Researcher: A proline stands out in this site, the first of two in a row, between a glutamate and a short strand. It belongs to an ABM domain-containing protein from Alphaproteobacteria, and the binder is an antibody Fv.

The target sequence: MSVTIILEIKAKPGTGSEIIDNLREVLPDTRRYDGCVGLKTYQNQENPDVIVLVEEFESREKYSKYLSWRQNTGVFDKLASKLQEPPSIRYFDLTDV

The starting Fv: VH: QVQLVQSGAEVKKPGSSVKVSCKASGGNFRKYAISWVRQAPGQGLEWMGWILPLNGKTNYAQKFQGRVIITADESSNTAYMELNSLKSEDTAVYYCAKSKPLFVLENGNGVMTGFDIWGQGTMVTVSS VL: DIVLTQTPLSLPVSLGDQASISCRSSQSIDEDDPFSSLHWYLQKPGQSPKLLIYKVSKRASGVPDRFSGSGSGTDFTLKISRVEAEDLGVYFCSQTDEYQIITFGAGTKLELK

The predicted pose of the binder on its target:
């Protein structure tokens, strides 16, 4: 069964739109990465600096390899420099409801 | 430029406690994890624990569980390590060291990286 | 806790030699797993440790390319292609496990013959 990941990002104040633009550039490669089933990106209506990615991968192992790849390419470090705190990650199973 | 500046050397008697401070300057304290690592004279490095100031989560090496208390104060960008019930074998240099967690998990843990900045060290001598 | 075993504990060299330091982990460390990692530090005499290599093979900022890290599974190696005087000191490997518990190897002293 696939795994759903909720990734929450808190951009520096007033920079949420810049994060969206950066994500537009990098997420096509995420969608092509081995094990990525798909993802959708959401911007919080009350605080546009809060962005949530809802991602689906074939397994946690495949997602871990993807994260390691992003760390190795420096993309995570570049993203982290634009945030006010480290991103949070939560793992979910799909239910039948 | 991030720097970690520690409090000065201490001489303590067995059975007492010591509290060492580690002040971060530069950078963003909310993005850091602060670890404490000690080194007895002529010995290797021994990790004691870390704190994530963002959420106050701590993690301690089993050896120090129950004797060490690590805290942080965001308003002063300072972490503290308190070691209780001191013995002569606690004589060591105590370092604070910084990492930038990759992300934070549901249990509040930060996923640690390497220690890229270290404090200057604080010598704690325990003798009668 | 994961135990890291460094060999040798002392490594006498001449300047210009290649040096190789081993770190063996009591459990496998997957470099493709962001939850765990292996790093190398150098502590020169009288100084705080400094990060040299992170995530098995990545050089920290300002670290010369004569330093390289490699390895997988339980076996990891730090190599210095040509030892310079400034490279003398004690080298520590370190790991972070999936529970974010950190351990160090006992250290390898790189010293002149």
């Amino acid at each position: 069964m696939s795994v759903t990941i909720i990734l929450e990002i808190k951009a520096k104040p007033g920079t949420g739109s810049e994060i969206i633009d950066n994500l537009r550039e990098v997420l096509p490669d995420t969608r092509r990465y081995d094990g990525c089933v798909g993802l959708k990106t959401y911007q919080n209506q009350e605080n546009p600096d809060v962005i949530v990615l809802v991602e689906e991968f074939e397994s946690r192992e495949k997602y871990s390899k993807y994260l390691s790849w992003r760390q190795n390419t420096g993309v995570f470090d570049k993203l982290a420099s634009k945030l006010q705190e480290p991103p949070s990650i939560r793992y979910f199973d799909l239910t039948d409801v | 430029q991030v720097q970690l500046v520690q409090s000065g050397a201490e001489v303590k008697k067995p059975g007492s406690s010591v509290k060492v401070s580690c002040k971060a300057s530069g950078g963003n304290f909310r993005k850091y994890a602060i670890s404490w690592v000690r080194q007895a004279p002529g010995q290797g490095l021994e990790w004691m624990g870390w704190i994530l100031p963002l959420n106050g989560k701590t993690n301690y090496a089993q050896k120090f569980q129950g004797r060490v208390i690590i805290t942080a104060d965001e308003s002063s960008n300072t972490a503290y390590m308190e070691l209780n019930s001191l013995k002569s074998e606690d004589t060591a240099v105590y370092y604070c060291a910084k990492s930038k967690p990759l992300f934070v998990l549901e249990n509040g843990n930060g996923v640690m990286t390497g220690f890229d900045i270290w404090g200057q060290g604080t010598m704690v001598t325990v003798s009668s | 806790d994961i135990v890291l075993t460094q060999t040798p504990l002392s490594l006498p060299v001449s300047l210009g030699d290649q040096a190789s330091i081993s770190c063996r982990s009591s459990q496998s460390i997957d470099e493709d797993d962001p939850f765990s990692s292996l790093h190398w530090y150098l502590q020169k005499p009288g100084q705080s440790p400094k990060l040299l290599i992170y995530k098995v093979s990545k050089r920290a900022s300002g670290v010369p390319d004569r330093f390289s890290g490699s390895g997988s599974g339980t076996d990891f190696t730090l190599k210095i292609s040509r030892v310079e005087a400034e490279d003398l000191g004690v080298y520590f490997c370190s790991q972070t496990d999936e529970y974010q518990i950190i351990t160090f190897g006992a250290g390898t002293k790189l010293e002149l013959k």

Modeller: All the structures and binding effects here are computed, and none comes from a laboratory measurement. Numbering is sequential along each chain, with H: for heavy, L: for light and no prefix for the target.

That proline is P86. H:V104 in CDR-H3 rests on it and hydrogen-bonds, backbone to backbone, with P87 and I89, while H:F103 lies against L67, P87 and I89. The other heavy loops meet Q84 and E85, and the light chain faces the helix from S64 to N72.

Researcher: Assess whether H:L105A with L:D33W damages binding to the target.

Modeller: It does; predicted binding suffers badly. H:L105 only grazes I89, and L:D33 only grazes S64 and S68, yet the variant has no reliable placement on the target. Alanine may leave CDR-H3 poorly supported, or tryptophan may crowd the helix, but the two swaps can't be separated.

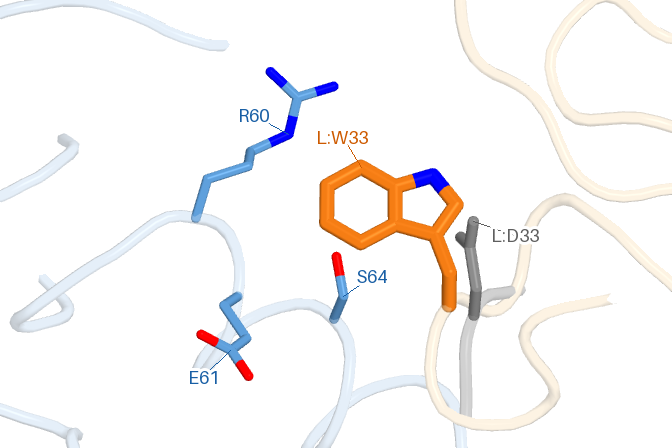
L:D33W near R60, E61 and S64, with the old side chain gray, the new one orange and target residues blue. Throughout, dashed lines are the polar contacts of just the one model drawn; a bond that most other predictions lack is treated as absent in the text.

Researcher: Would you expect H:L54P with H:V104Y to loosen the binder's hold?

Modeller: Yes, the predicted hold loosens. H:L54 in CDR-H2 lies against E85, and proline there makes no lasting contact. Tyrosine at H:104 keeps the backbone bonds and the P86 contact, and also reaches S88. That added surface doesn't rescue the pair, though either swap could be the cause.

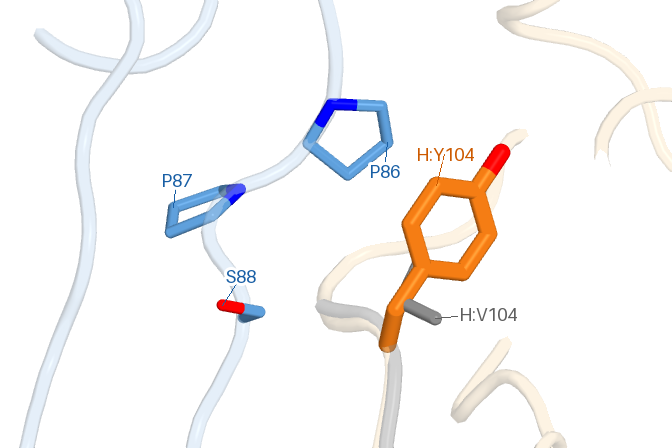
H:V104Y beside P86, P87 and S88.

Researcher: Does H:L105P strengthen or weaken the complex?

Modeller: It weakens the predicted complex severely. The leucine's faint touch on I89 gives way to no dependable docking at all. Proline restricts the backbone right beside H:V104, which could spoil the strand pairing. Since the alanine variant also loses its placement, the leucine may help to shape this loop.

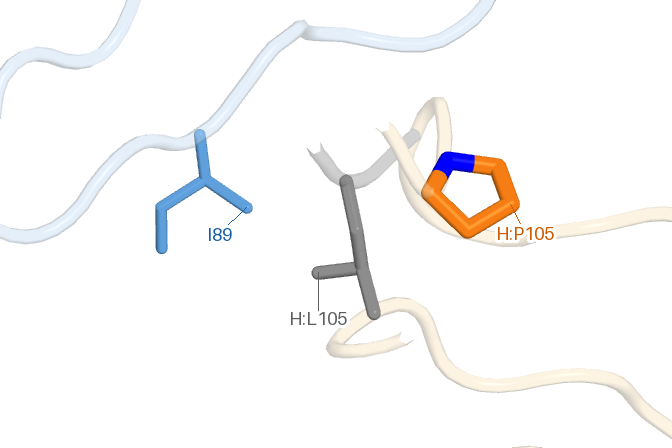
H:L105P near I89.

Researcher: Assess whether L:F35Y with L:K58N harms binding.

Modeller: It doesn't; predicted binding improves, and this variant becomes the running best. L:F35 in CDR-L1 leans on Y91, whereas tyrosine, with its added hydroxyl, hydrogen-bonds to it. In CDR-L2, L:K58 lies against N72 and bonds to its backbone, while the shorter asparagine just brushes it. The new bond is a plausible reason, but neither swap is isolated, and both carry forward.

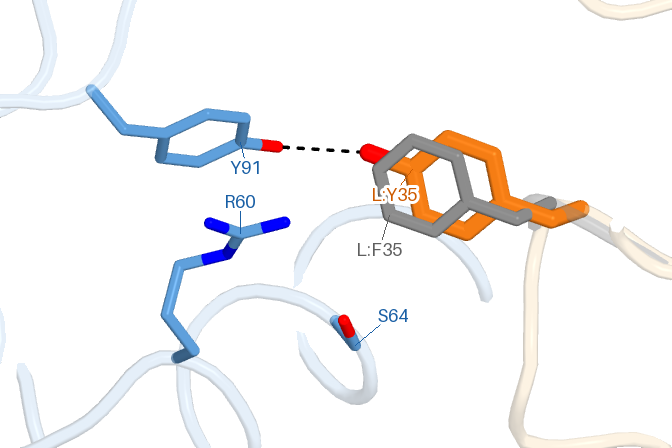
L:F35Y with R60, S64 and Y91.

Researcher: Would you expect H:N28L with H:V104D to loosen the hold?

Modeller: Yes, drastically in the prediction, which finds no convincing complex. H:N28 in CDR-H1 hydrogen-bonds to the Q84 backbone, something a leucine side chain can't do. Aspartate at H:104 would put a charge against the nonpolar ring of P86, beside the backbone pairing. I suspect that cost, but the pair shares the result.

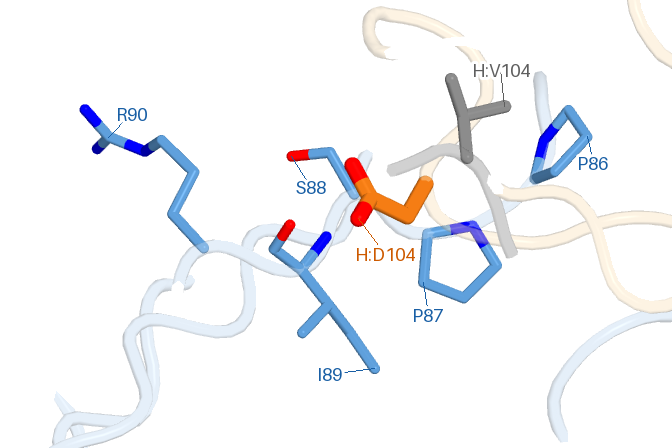
H:V104D, with the variant laid onto the earlier design's pose, beside P86, P87, S88, I89 and R90.

Researcher: Does H:R30H with H:L102A strengthen or weaken the complex?

Modeller: Neither, by prediction, so the running best stays. Histidine trades the H:R30 salt bridge with E85 for a hydrogen bond and close packing. Alanine turns the firm contact of H:L102 with Q71 and F76 into light touches on those and the two prolines. The bonds from H:N28 to Q84 and H:K31 to A80 also go, so these parts of the interface seem forgiving.

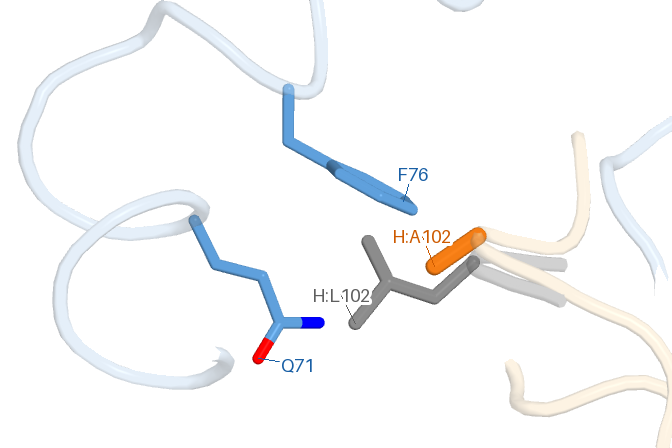
H:L102A facing Q71 and F76.

Researcher: Assess whether H:L54T with L:K55E damages binding.

Modeller: It does; modelled binding falls sharply. H:L54 rests on E85 and L:K55 on Q71, and after the swaps the antibody has no trustworthy position. Threonine offers less nonpolar surface, and glutamate reverses a charge next to the target's helix. Either could be responsible.

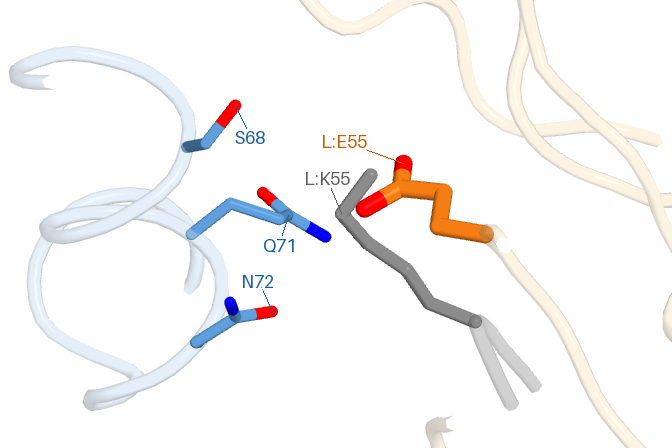
L:K55E near S68, Q71 and N72.

Researcher: Would you expect H:N28Q to loosen the hold?

Modeller: No, the predicted hold is essentially unchanged, and the swap isn't kept. The longer amide gives up the bond to the Q84 backbone and only skims K12 and L83. That bond looks dispensable, which points tentatively to H:V104D in the earlier pair, although leucine at H:28 could have its own cost.

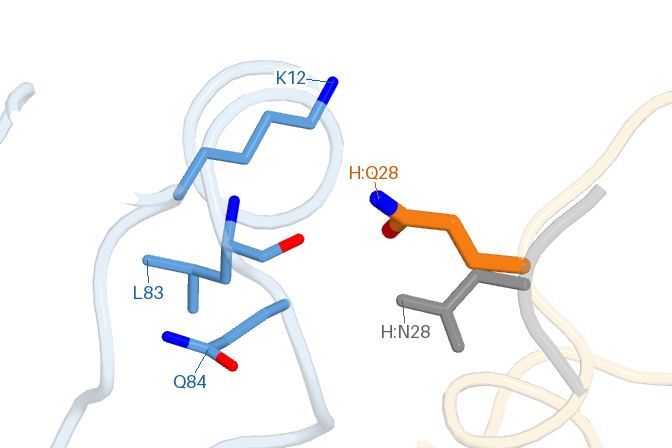
H:N28Q with K12, L83 and Q84.

Researcher: Does H:K31D with L:Y35R strengthen or weaken the complex?

Modeller: It does neither in the model, and the running best stands. H:K31 bonds to the backbone of A80 and L83 and lies along L83 and Q84, while aspartate only brushes that stretch. Arginine at L:35 loses the Y91 bond and finds no stable partner. Meanwhile H:K100 settles against A80, and L:D32 forms a backbone bond with K65. Those gains may offset the losses.

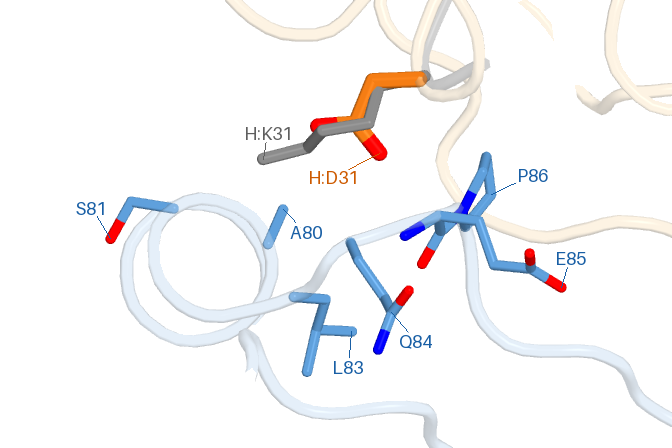
H:K31D near A80, S81, L83, Q84, E85 and P86.

Researcher: Assess whether H:P101V damages binding.

Modeller: It doesn't; computed binding improves, and the swap joins the running best. Both proline and valine at this CDR-H3 position sit against P86, so the contacts don't explain the gain. Valine stays nonpolar, restores a backbone NH and favors extended conformations, which may help the loop settle against the target's strand.

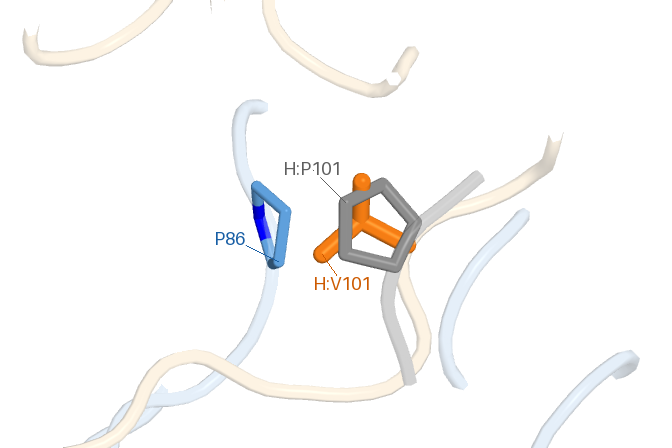
H:P101V against P86.

Researcher: Would you expect H:Y32L to loosen the hold?

Modeller: No, the modelled hold is about the same, so tyrosine stays. Neither side chain at this CDR-H1 position keeps in contact with the target. H:L54 picks up P86, with no evident benefit.

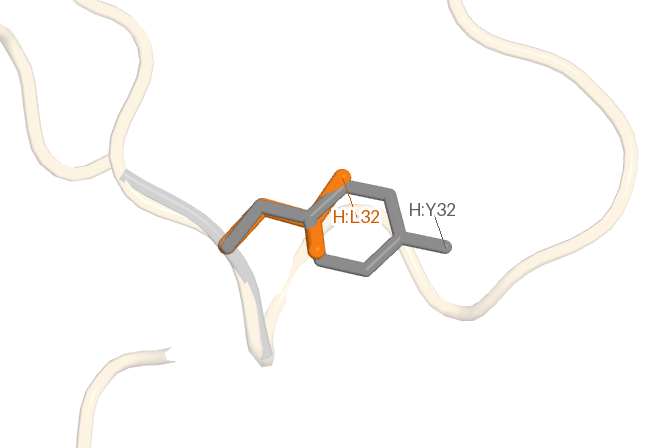
H:Y32L, with no target residue close enough to draw.

Researcher: Does H:L54V with L:D33N strengthen or weaken the complex?

Modeller: Neither, as predicted, and the pair isn't adopted. Valine still rests on E85, and asparagine grazes S68 as aspartate does, though H:K31 slips off L83. A smaller aliphatic side chain seems sufficient at H:54, presumably because it can still cover the carbon stem of the glutamate.

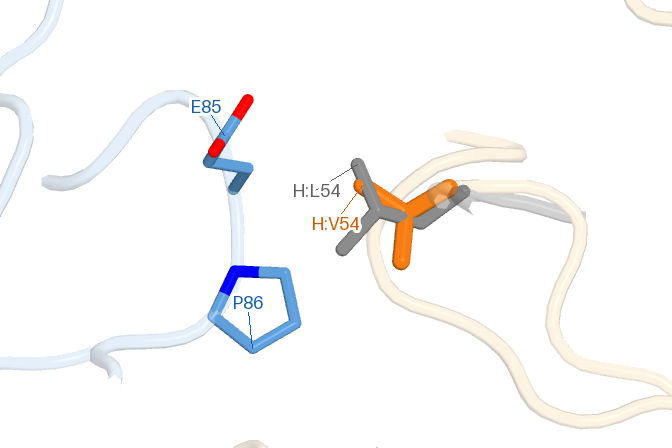
H:L54V beside E85 and P86.

Researcher: Assess whether L:E31P harms binding.

Modeller: It doesn't; predicted binding is stable, and the running best is unchanged. L:E31 bonds to S68 through its backbone, and proline keeps that bond, so the acidic side chain appears unnecessary. H:K31 gains contact with E85 and H:L54 with P86, without a net advantage.

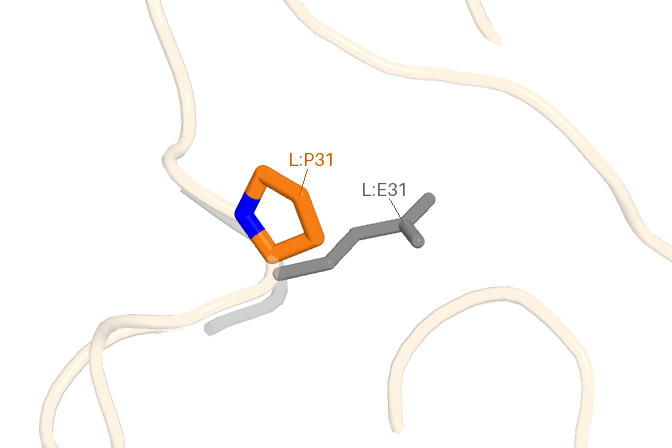
L:E31P, with no target residue near enough to be shown.

Researcher: Would you expect H:L54R to loosen the hold?

Modeller: Yes, the computed hold loosens. Where leucine simply lies against E85, arginine forms a salt bridge with it and reaches P86, but H:V104 loses its own contact with P86. The long side chain may disturb the seating of CDR-H3, and an exposed salt bridge often earns little, since both charges must shed water.

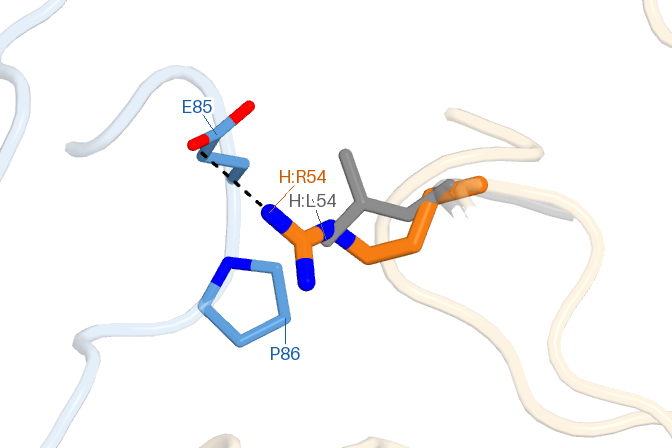
H:L54R with E85 and P86.

Researcher: Does H:G114A strengthen or weaken the complex?

Modeller: It leaves the predicted strength about level, and glycine is retained. Neither residue, near the base of CDR-H3, holds a target contact. H:K31 comes off L83 and H:V104 off P86, so losing that P86 contact probably can't explain the arginine result by itself.

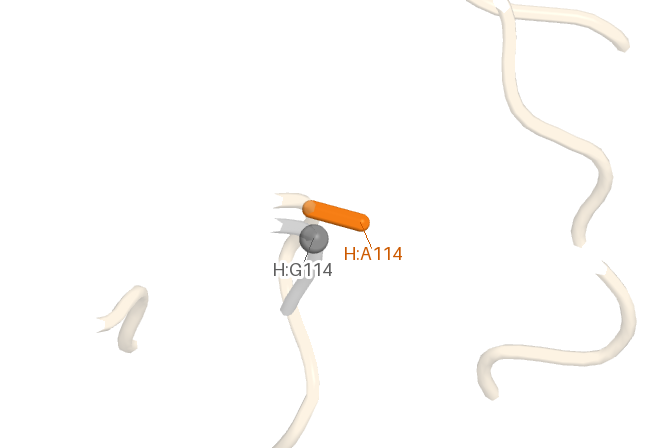
H:G114A, with no target residue within drawing range.

Researcher: Assess whether H:L54H with H:E106D damages binding.

Modeller: It does; predicted binding suffers. Histidine leaves E85 for P86, the shorter acid at H:106 still lies against R90, and H:K31 gains a bond to the S81 backbone. Neither swap is isolated, but the result fits a preference for aliphatic side chains at H:54.

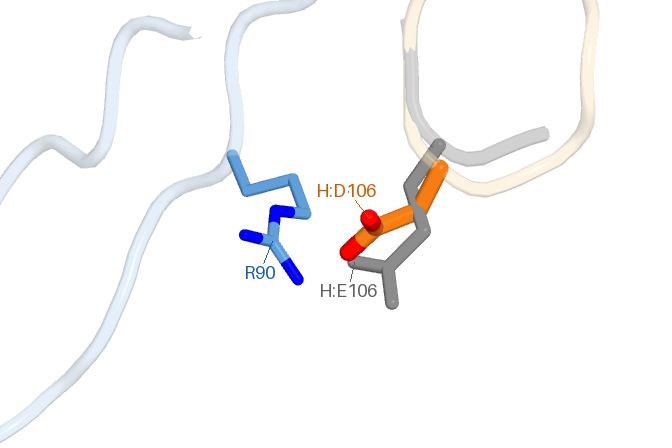
H:E106D beside R90.

Researcher: Would you expect L:D33N by itself to loosen the hold?

Modeller: No, the predicted hold is unchanged, and aspartate stays. Both side chains just skim S68, so the charge seems to matter little. This also suggests that H:L54V is tolerated in its own right, with no help from its partner swap.

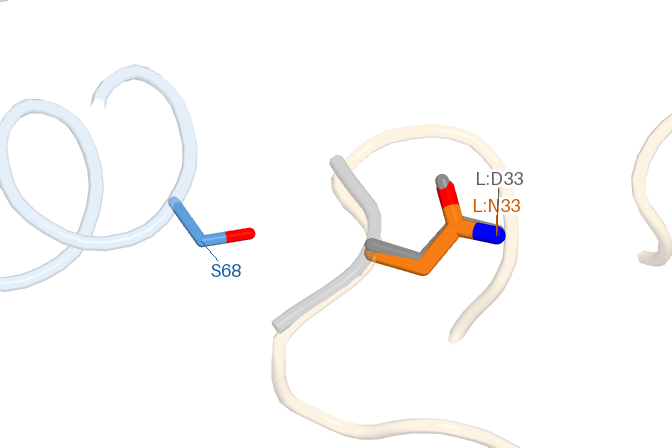
L:D33N near S68.

Researcher: Which design comes out best overall?

Modeller: The one carrying L:F35Y, L:K58N and H:P101V. It is predicted to bind far better than the start, with a confidently modelled interface.

Its sequence: VH: QVQLVQSGAEVKKPGSSVKVSCKASGGNFRKYAISWVRQAPGQGLEWMGWILPLNGKTNYAQKFQGRVIITADESSNTAYMELNSLKSEDTAVYYCAKSKVLFVLENGNGVMTGFDIWGQGTMVTVSS VL: DIVLTQTPLSLPVSLGDQASISCRSSQSIDEDDPYSSLHWYLQKPGQSPKLLIYKVSNRASGVPDRFSGSGSGTDFTLKISRVEAEDLGVYFCSQTDEYQIITFGAGTKLELK

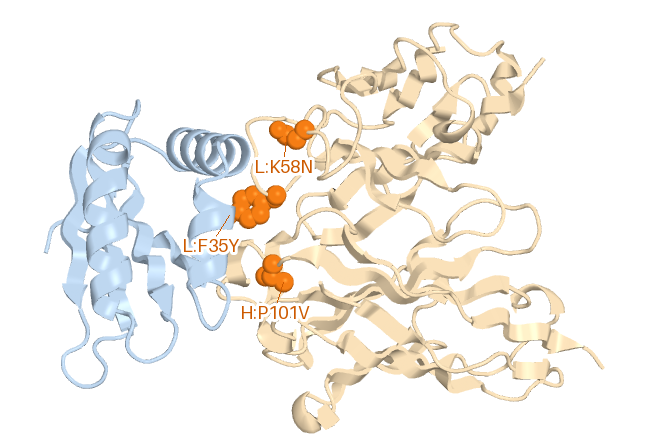
The whole final complex, with the target pale blue, the binder pale orange and side chains that differ from the start as orange spheres.

Researcher: What does this target want from a binder?

Modeller: The predictions favor a largely nonpolar CDR-H3 laid along P86 to I89. That means valines at H:101 and H:104 against P86, backbone pairing from H:104 to P87 and I89, and an aromatic H:F103 against L67, F76, P87 and I89, though that residue is never varied. They favor keeping leucine at H:105, and leucine or valine at H:54 against E85. On the light chain they favor tyrosine at L:35, facing Y91, together with asparagine at L:58, and leave lysine at L:55 by the helix.

There appears to be latitude at H:28, H:30, H:31, H:32, H:102, H:114, L:31 and L:33, at least for the swaps that leave predicted binding level. The clearest things to avoid are proline at H:105 and arginine at H:54, each unfavorable alone. Alanine at H:105, aspartate or tyrosine at H:104, proline, threonine or histidine at H:54, glutamate at L:55 and tryptophan at L:33 are suspect only as members of unfavorable pairs. Here the predictions favor preserving the fit around P86 and the neighboring strand over adding a salt bridge beside it.